Minibinder design against a Virgibacillus SLAP domain-containing protein

Target sequence: MKQKLQFEPAWDKTISKRDRREIEQTFDSLISLPKSGIHFSLLRQAKNYQNSLLLTVLIHNRNSEPFVFDNPVLQYRMDDLIFARHAFVFSYTIPKKTSLPWTFIFPAGTYTEQATRLQGKLEIAARLA

Starting binder, 72 residues: SKLEELQELMDKLMEKGYSEETEEQIIDVAKQLTDIKDKNEVSDEEYMEISNAIASVGTIINVVKLKHEAAQ

Predicted structure:
């Protein structure tokens, strides 16, 4: 079964040609990822007008089964340094063998300034408590 | 500006919850911003600012819409 790139409707209707091409090129480099699990390819990091950290990624479900995000905790880390961590409130199912773009928004107070200058790795974190 | 207009609509969606009217308004303004950055010469900074705003639109609409549908 071949991995596919999927755009949710709002992304598909609004994304520029240049940004779509960047996402497609990132997806084409998928071969370097492990053949199973959930992985993130970082596309951009930025701050918005509300001083939130935006991490725009491709989410890759490399599994042969759908994956359910159910109020996930995400962290953005380099080695032992946690640049950002946030418990998100949403539920979303990623189809099997599917990659899609997503922007994780970390509110002010959930990230350090290193998150805006240094490139870390986004990952699903275990819940605490 | 068009970017400020988008920001106000996104704030409305997040504050007052999902509505098809607000979604349609957001998509329309977002498309206009995409047209501007595709057709006009803008600075790299302006391009990236618009790109980040559009990336927020795609994700936030999906999340707010799913929350609305779950509450029905």
């Amino acid at each position: 079964m071949k991995q596919k790139l999927q755009f949710e409707p709002a992304w598909d209707k609004t994304i520029s040609k240049r940004d779509r091409r960047e996402i497609e090129q990132t997806f084409d480099s998928l071969i370097s990822l492990p053949k199973s699990g959930i992985h993130f390819s970082l596309l951009r990091q930025a701050k918005n007008y509300q001083n939130s950290l935006l991490l725009t990624v491709l989410i890759h479900n490399r599994n042969s089964e759908p994956f359910v995000f159910d109020n996930p905790v995400l962290q953005y880390r380099m080695d032992d340094l946690i640049f950002a961590r946030h418990a998100f409130v949403f539920s979303y199912t990623i189809p099997k063998k599917t990659s899609l773009p997503w922007t994780f928004i970390f509110p002010a107070g959930t990230y350090t300034e290193q998150a805006t200058r240094l490139q870390g790795k986004l990952e699903i974190a275990a819940r605490l408590a | 500006s068009k970017l400020e207009e988008l920001q106000e609509l996104m704030d409305k969606l997040m504050e007052k919850g999902y509505s098809e009217e607000t979604e349609e308004q957001i998509i329309d303004v977002a498309k206009q911003l995409t047209d501007i950055k595709d057709k006009n010469e803008v600075s790299d900074e302006e391009y990236m600012e618009i790109s980040n705003a559009i990336a927020s639109v795609g994700t936030i609409i999906n999340v707010v819409k799913l929350k609305h549908e779950a509450a029905q």

The site includes a largely polar stretch from target K13 to D19, a strand surface around target R44, and a hydrophobic patch containing target W11, F90, W102 and I105. The starting binder lays helices 2 and 3 across these, while helix 1 reaches target Y49 and Q50 in a loop.

Structures and outcomes alike are computed, not measured in an assay. Each design is made from the best so far, the incumbent, and compared with it. Residues belong to the binder unless marked as the target's.

1. With I27K, Y47N, I54A and A55P, the binder's predicted hold on the target loosens greatly. No reliable pose emerges, so the new contacts are unknown. In the incumbent, I27 and I54 lie against target T14, Y47 hydrogen-bonds to target S16, and A55 meets target W11 and T103. Proline probably distorts helix 3, but any of the mutations could contribute.

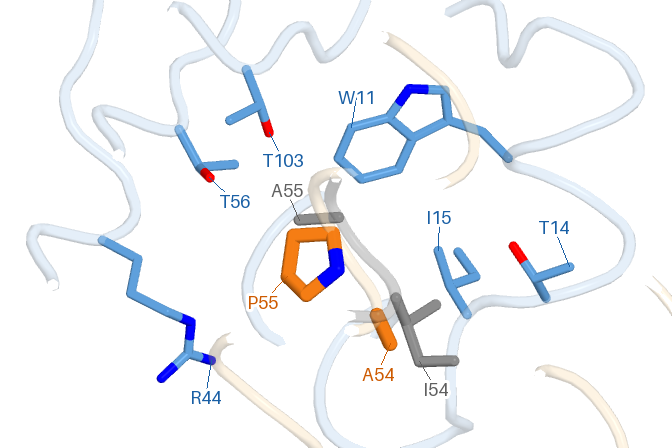
A55P and I54A near target W11, T14 and T103, with old side chains gray, new ones orange and target residues blue. Throughout, dashed lines are the polar contacts of just the one model drawn; a bond that most other predictions lack is treated as absent in the text.

2. Under M48L and T59Q, the interface is expected to become much weaker. L48 gives up methionine's packing against target R44. Q59 keeps threonine's contacts with target W11, W102 and T103, but helix 2 loses packing on target K13 and T14. Fitting the longer glutamine may shift the binder.

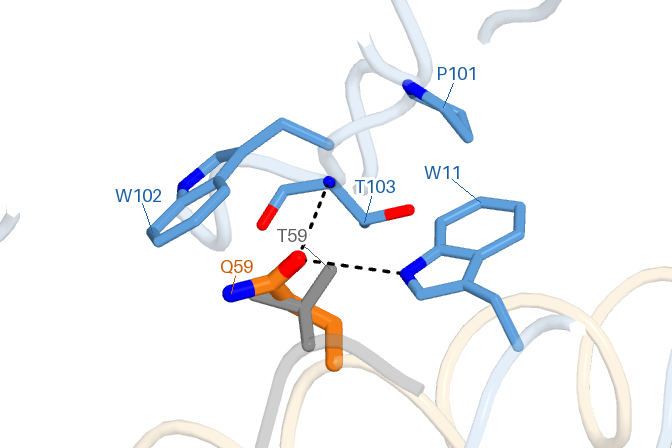
T59Q with target W11, W102 and T103.

3. The short version for D38H and L66K: likely worse binding. Position 38, on helix 2, moves from target S16 to target R18, while K66 rests on target Y92 as leucine does. T34 loses its hydrogen bond to the backbone of target T14. Removing an acid near target K17 and R18 may be part of the cost.

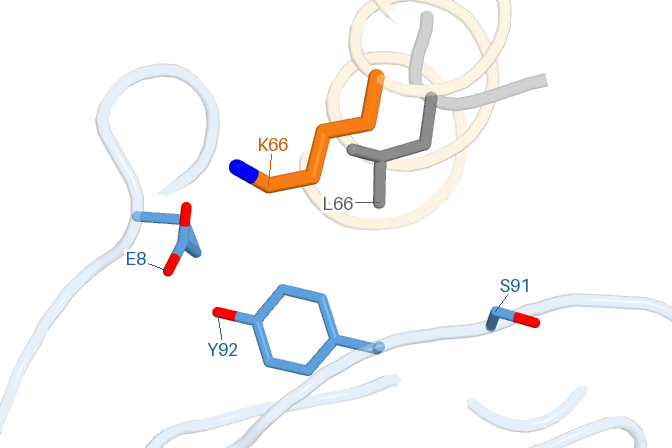
L66K with target E8, S91 and Y92.

4. N52Y and T59A are evaluated for their effect on binding, and the computed call is unfavorable. Y52 trades a hydrogen bond to target R44 for packing against target R44 and A46. A59 touches target W102 and I105, but threonine's hydrogen bonds to target W11 and T103 are gone. The new packing apparently does not repay the lost polar contacts.

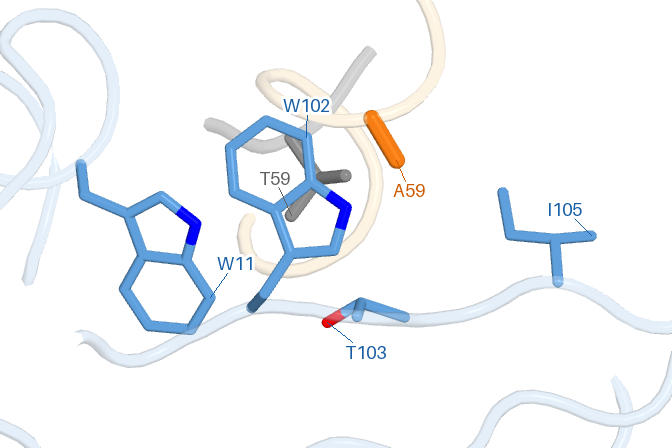
T59A with target W11, W102, T103 and I105.

5. For the Q7M, D11T, K31Y and V63F variant, modelled binding shows a large loss relative to the incumbent. M7 and T11 stay with target Y49, but the bond to target Q50 disappears, and Y31 only grazes target K13. Position 63 leaves target F90 and W102 for target V89, suggesting that the ring does not fit where valine does. No single mutation can be blamed.

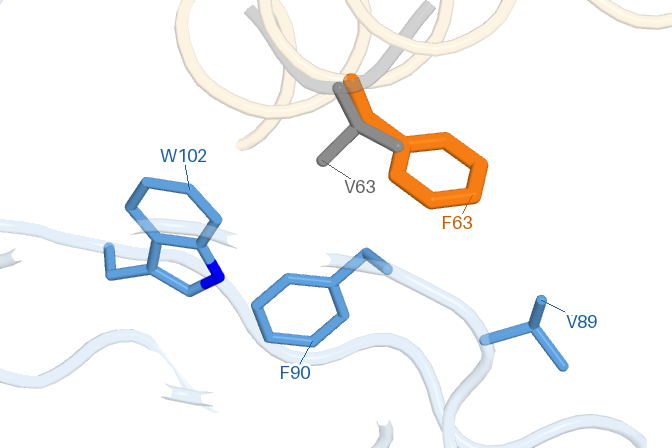
V63F with target V89, F90 and W102.

6. With I36M and N52D, the predicted hold on the target tightens. On helix 3, D52 turns a neutral hydrogen bond to target R44 into a salt bridge, adding a complementary charge without adding bulk. This is the likelier cause, since position 36 has no lasting target contact before or after. However, D38 also gains contact with target K17, so M36 may help indirectly through helix 2. Both mutations are carried forward.

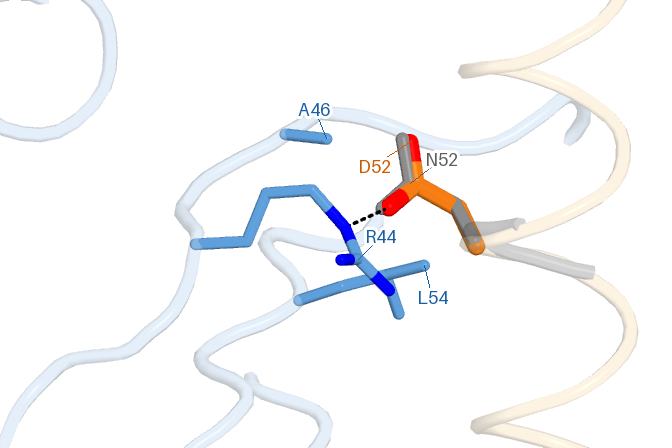
N52D with target R44, A46 and L54.

7. Under E8A, Y18W, G58A and T59S, the interface is predicted to become stronger. Binder positions 8 and 18 remain without steady target contacts. A58 sets a methyl group against target A10 and W11, which glycine scarcely reaches, and alanine generally favors a helix. S59 retains a hydroxyl and the hydrogen bonds to target W11 and the backbone of target T103. The credit cannot be divided, and all four mutations join the incumbent.

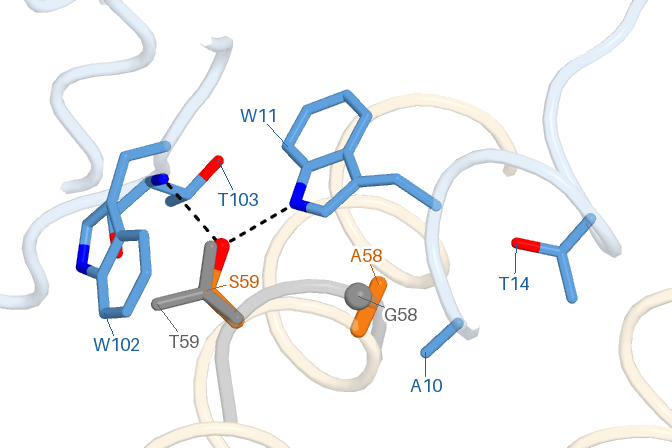
T59S and G58A with target A10, W11, W102 and T103.

8. The short version for D52Y and A58Y: likely much worse binding. Y52 forfeits the salt bridge to target R44. Y58 adds contacts with target E8 and W102, but I27 comes away from target A10 and K13, and S59 loses its bond to target W11. The large ring seems to make its contacts at its neighbors' expense.

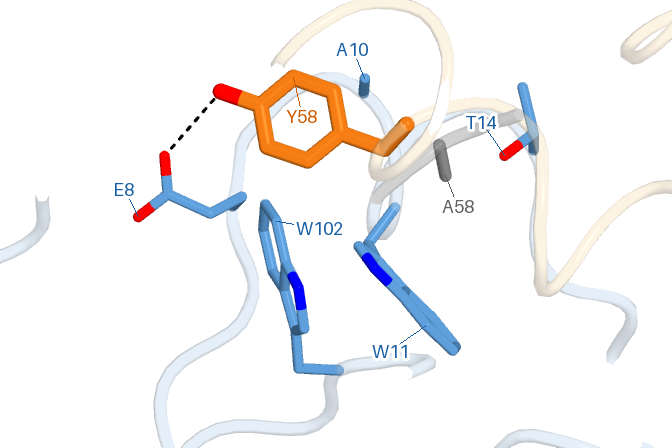
A58Y with target E8, A10, W11 and W102.

9. N62H and K67L are assessed for their effect on binding, and the computed call is favorable. Late in helix 3, N62 touches target E8 and W102, whereas H62 lies against target F90 and W102 and hydrogen-bonds to the backbone of target S91. A polar ring plausibly suits this mix of aromatic surface and available backbone. Position 67 has no stable contact with either side chain. Both mutations are kept.

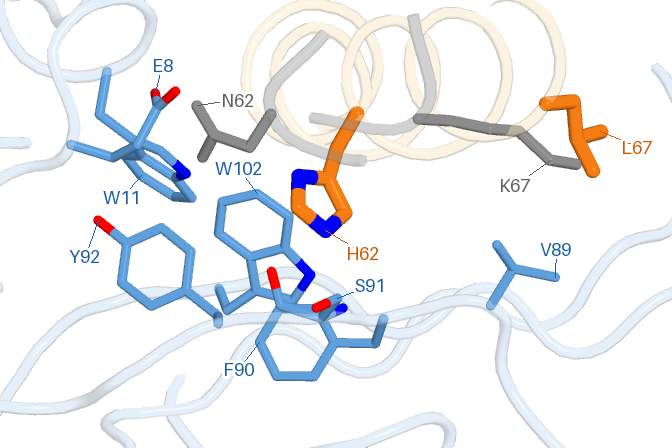
N62H and K67L with target F90, S91 and W102.

10. For D11E, K37M, I60M and L66R, modelled binding is about level with the incumbent. E11 keeps the bond to target Y49 but not to target Q50, and M60 takes over the packing against target I105. M37 loses the salt bridge to target D19, and R66 only brushes target S91. Either the lost contacts matter little, or gains such as a bond from S51 to target R44 offset them. The incumbent stays.

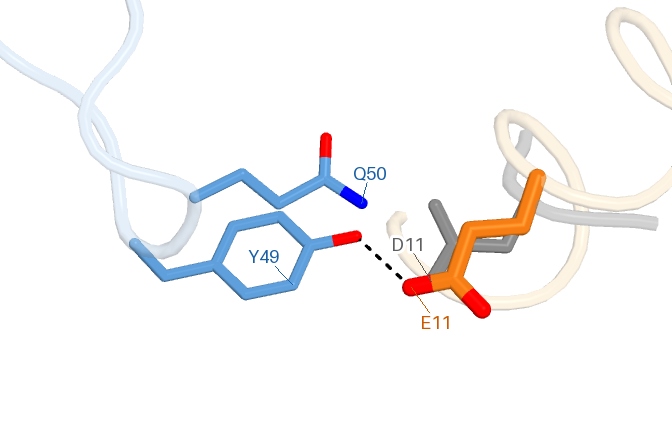
D11E with target Y49 and Q50.

11. With T34L and V63F, the predicted hold loosens sharply. L34 adds packing against target I15 but cannot make threonine's hydrogen bond to the backbone of target T14, and nearby D38 loses target S16 and K17. F63 touches target V89, as valine does. Helix 2 shows the clearer damage, although F63 also appears in design 5 and may share the blame.

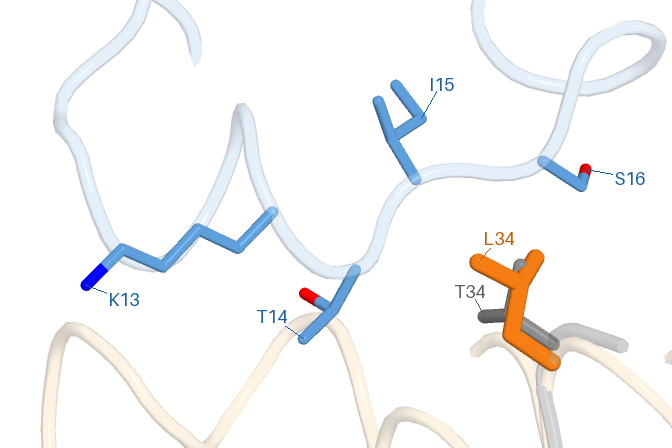
T34L with target T14, I15 and S16.

12. Under K37T and M48Y, the interface is expected to become neither much stronger nor much weaker. T37 drops the salt bridge to target D19, and Y48 swaps packing against target R44 for a hydrogen bond to target R18. As in design 10, the K37 bridge looks dispensable, though compensation is possible. Neither mutation is kept.

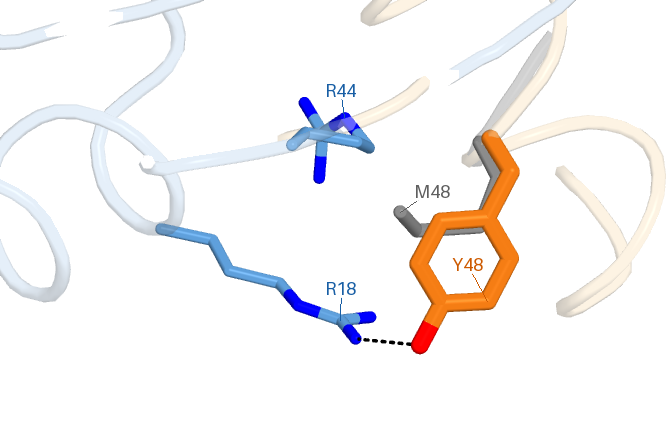
M48Y with target R18 and R44.

13. The short version for Y47T and D52S: likely worse binding. T47 appears too short to make tyrosine's hydrogen bonds to target S16 and D19, and uncharged S52 cannot form the salt bridge to target R44. Helix 3 loses these polar anchors together, so their separate costs are unknown.

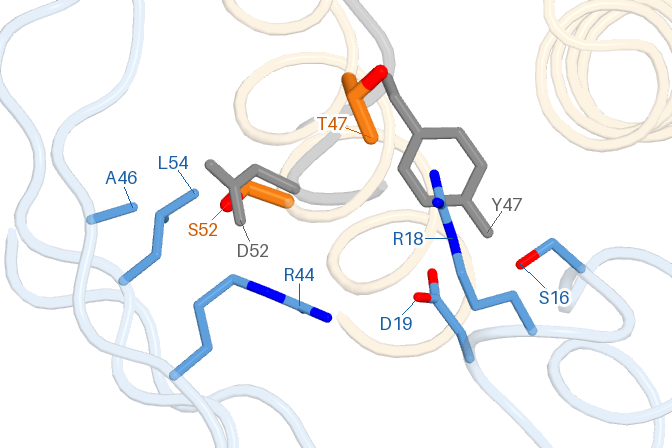
D52S and Y47T with target S16, R18, D19 and R44.

14. A30Y, K31D, K37L and V63T are evaluated together, and the computed call on binding is strongly unfavorable. The binder adopts a different pose. D31 and L37 lose the lysines' contacts with target K13, S16 and D19, while Y30 bonds to the backbone of target T14 and T63 moves from target V89 to target W102 and T103. A large ring in alanine's place may force the rearrangement.

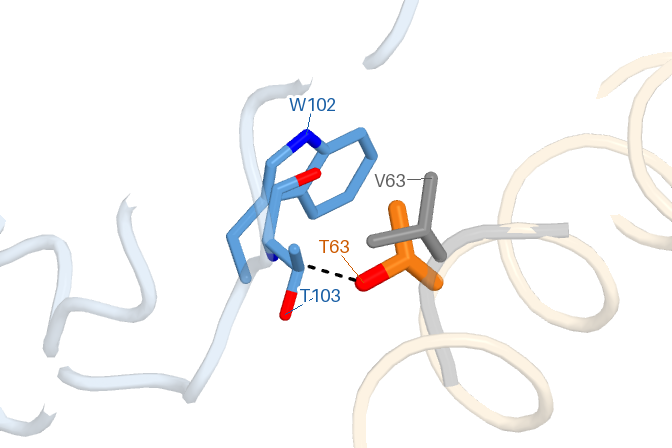
V63T with target W102 and T103, the old binder laid onto the new pose.

15. For D11P and Y47F, modelled binding shows a loss relative to the incumbent. P11 loses the hydrogen bonds to target Y49 and Q50 and may bend helix 1. F47 still lies against target R18 but lacks the hydroxyl that bonds to target S16 and D19. The ring alone may be insufficient, though the proline clouds that reading.

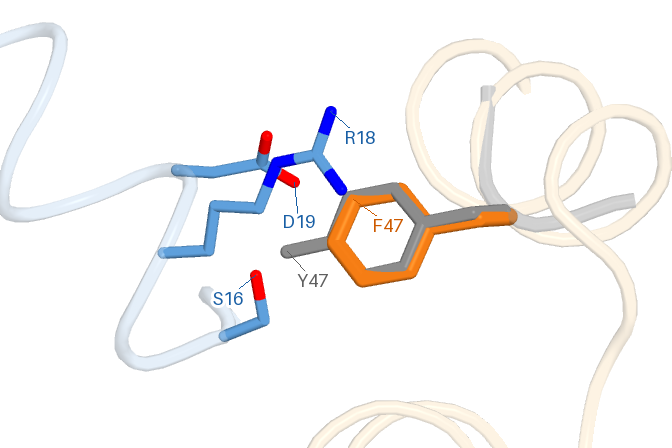
Y47F with target S16, R18 and D19.

16. With A30W and S51A, the predicted hold becomes far looser. The complex is too uncertain for its contacts to be read. In the incumbent, A30 sits against target T14 and S51 hydrogen-bonds to target D19. Tryptophan probably crowds position 30, as suspected for tyrosine, and A51 has no hydroxyl to offer.

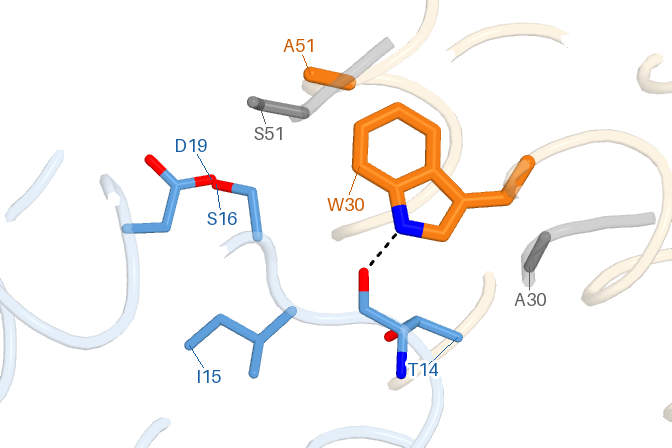
A30W and S51A with target T14, S16 and D19.

17. Under Y47H and S51N, the interface is expected to become weaker. H47 only skims target R18, and N51 hardly reaches target D19, so the hydrogen bonds from these positions to target S16 and D19 vanish. Both replacements are polar, which suggests that length and geometry matter here as well as polarity.

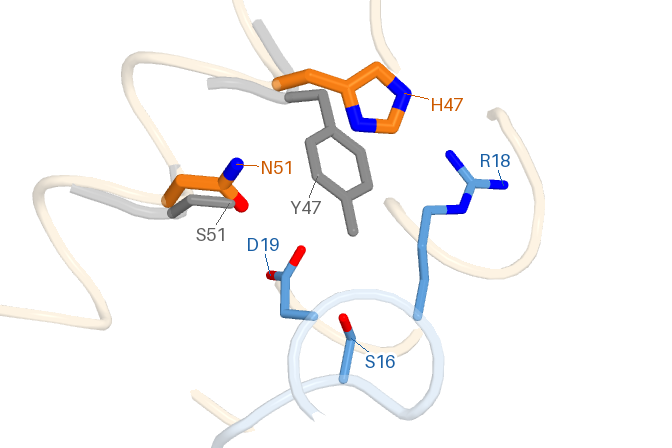
Y47H and S51N with target S16, R18 and D19.

The best overall is design 9, which carries E8A, Y18W, I36M, N52D, G58A, T59S, N62H and K67L. It is predicted to bind far better than the starting binder, and its interface is modelled with confidence.

Final sequence: SKLEELQALMDKLMEKGWSEETEEQIIDVAKQLTDMKDKNEVSDEEYMEISDAIASVASIIHVVKLLHEAAQ

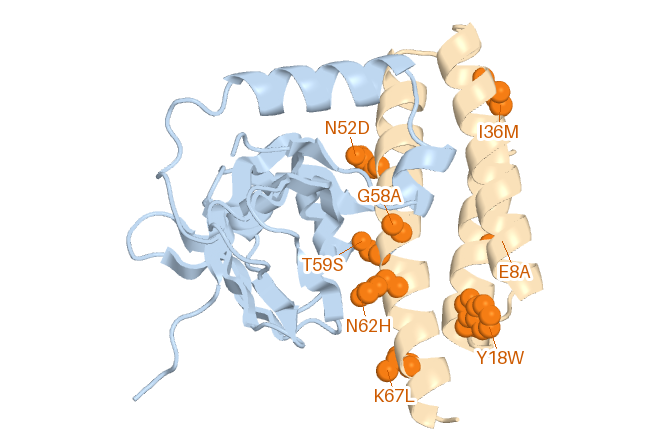
The whole final complex, with the target pale blue, the binder pale orange and side chains that differ from the start as orange spheres.

The predictions favor a binder whose helix 3 matches polar groups at one end and aromatic surface at the other. At the polar end, that means tyrosine at 47 and serine at 51 for hydrogen bonds around target S16 and D19, and aspartate at 52 to pair with target R44. Against target W11 and W102, they favor small residues: alanine at 55 and 58, and a short hydroxyl side chain at 59. Histidine at 62 and valine at 63 then cover the target loop from V89 to S91. On helix 2, the preferred set is nonpolar I27, small A30, and T34 and D38 bonding to the target backbone. Helix 1 contributes an acid at 11 facing target Y49.

Positions 37, 48, 60 and 66 tolerate some substitutions. The predictions disfavor large rings at 30, 52, 58 and 63, proline within the helices, and loss of the hydroxyls at 34, 47, 51 and 59. Because every design changes several residues, these preferences are inferences, best supported where different substitutions agree, as at position 47.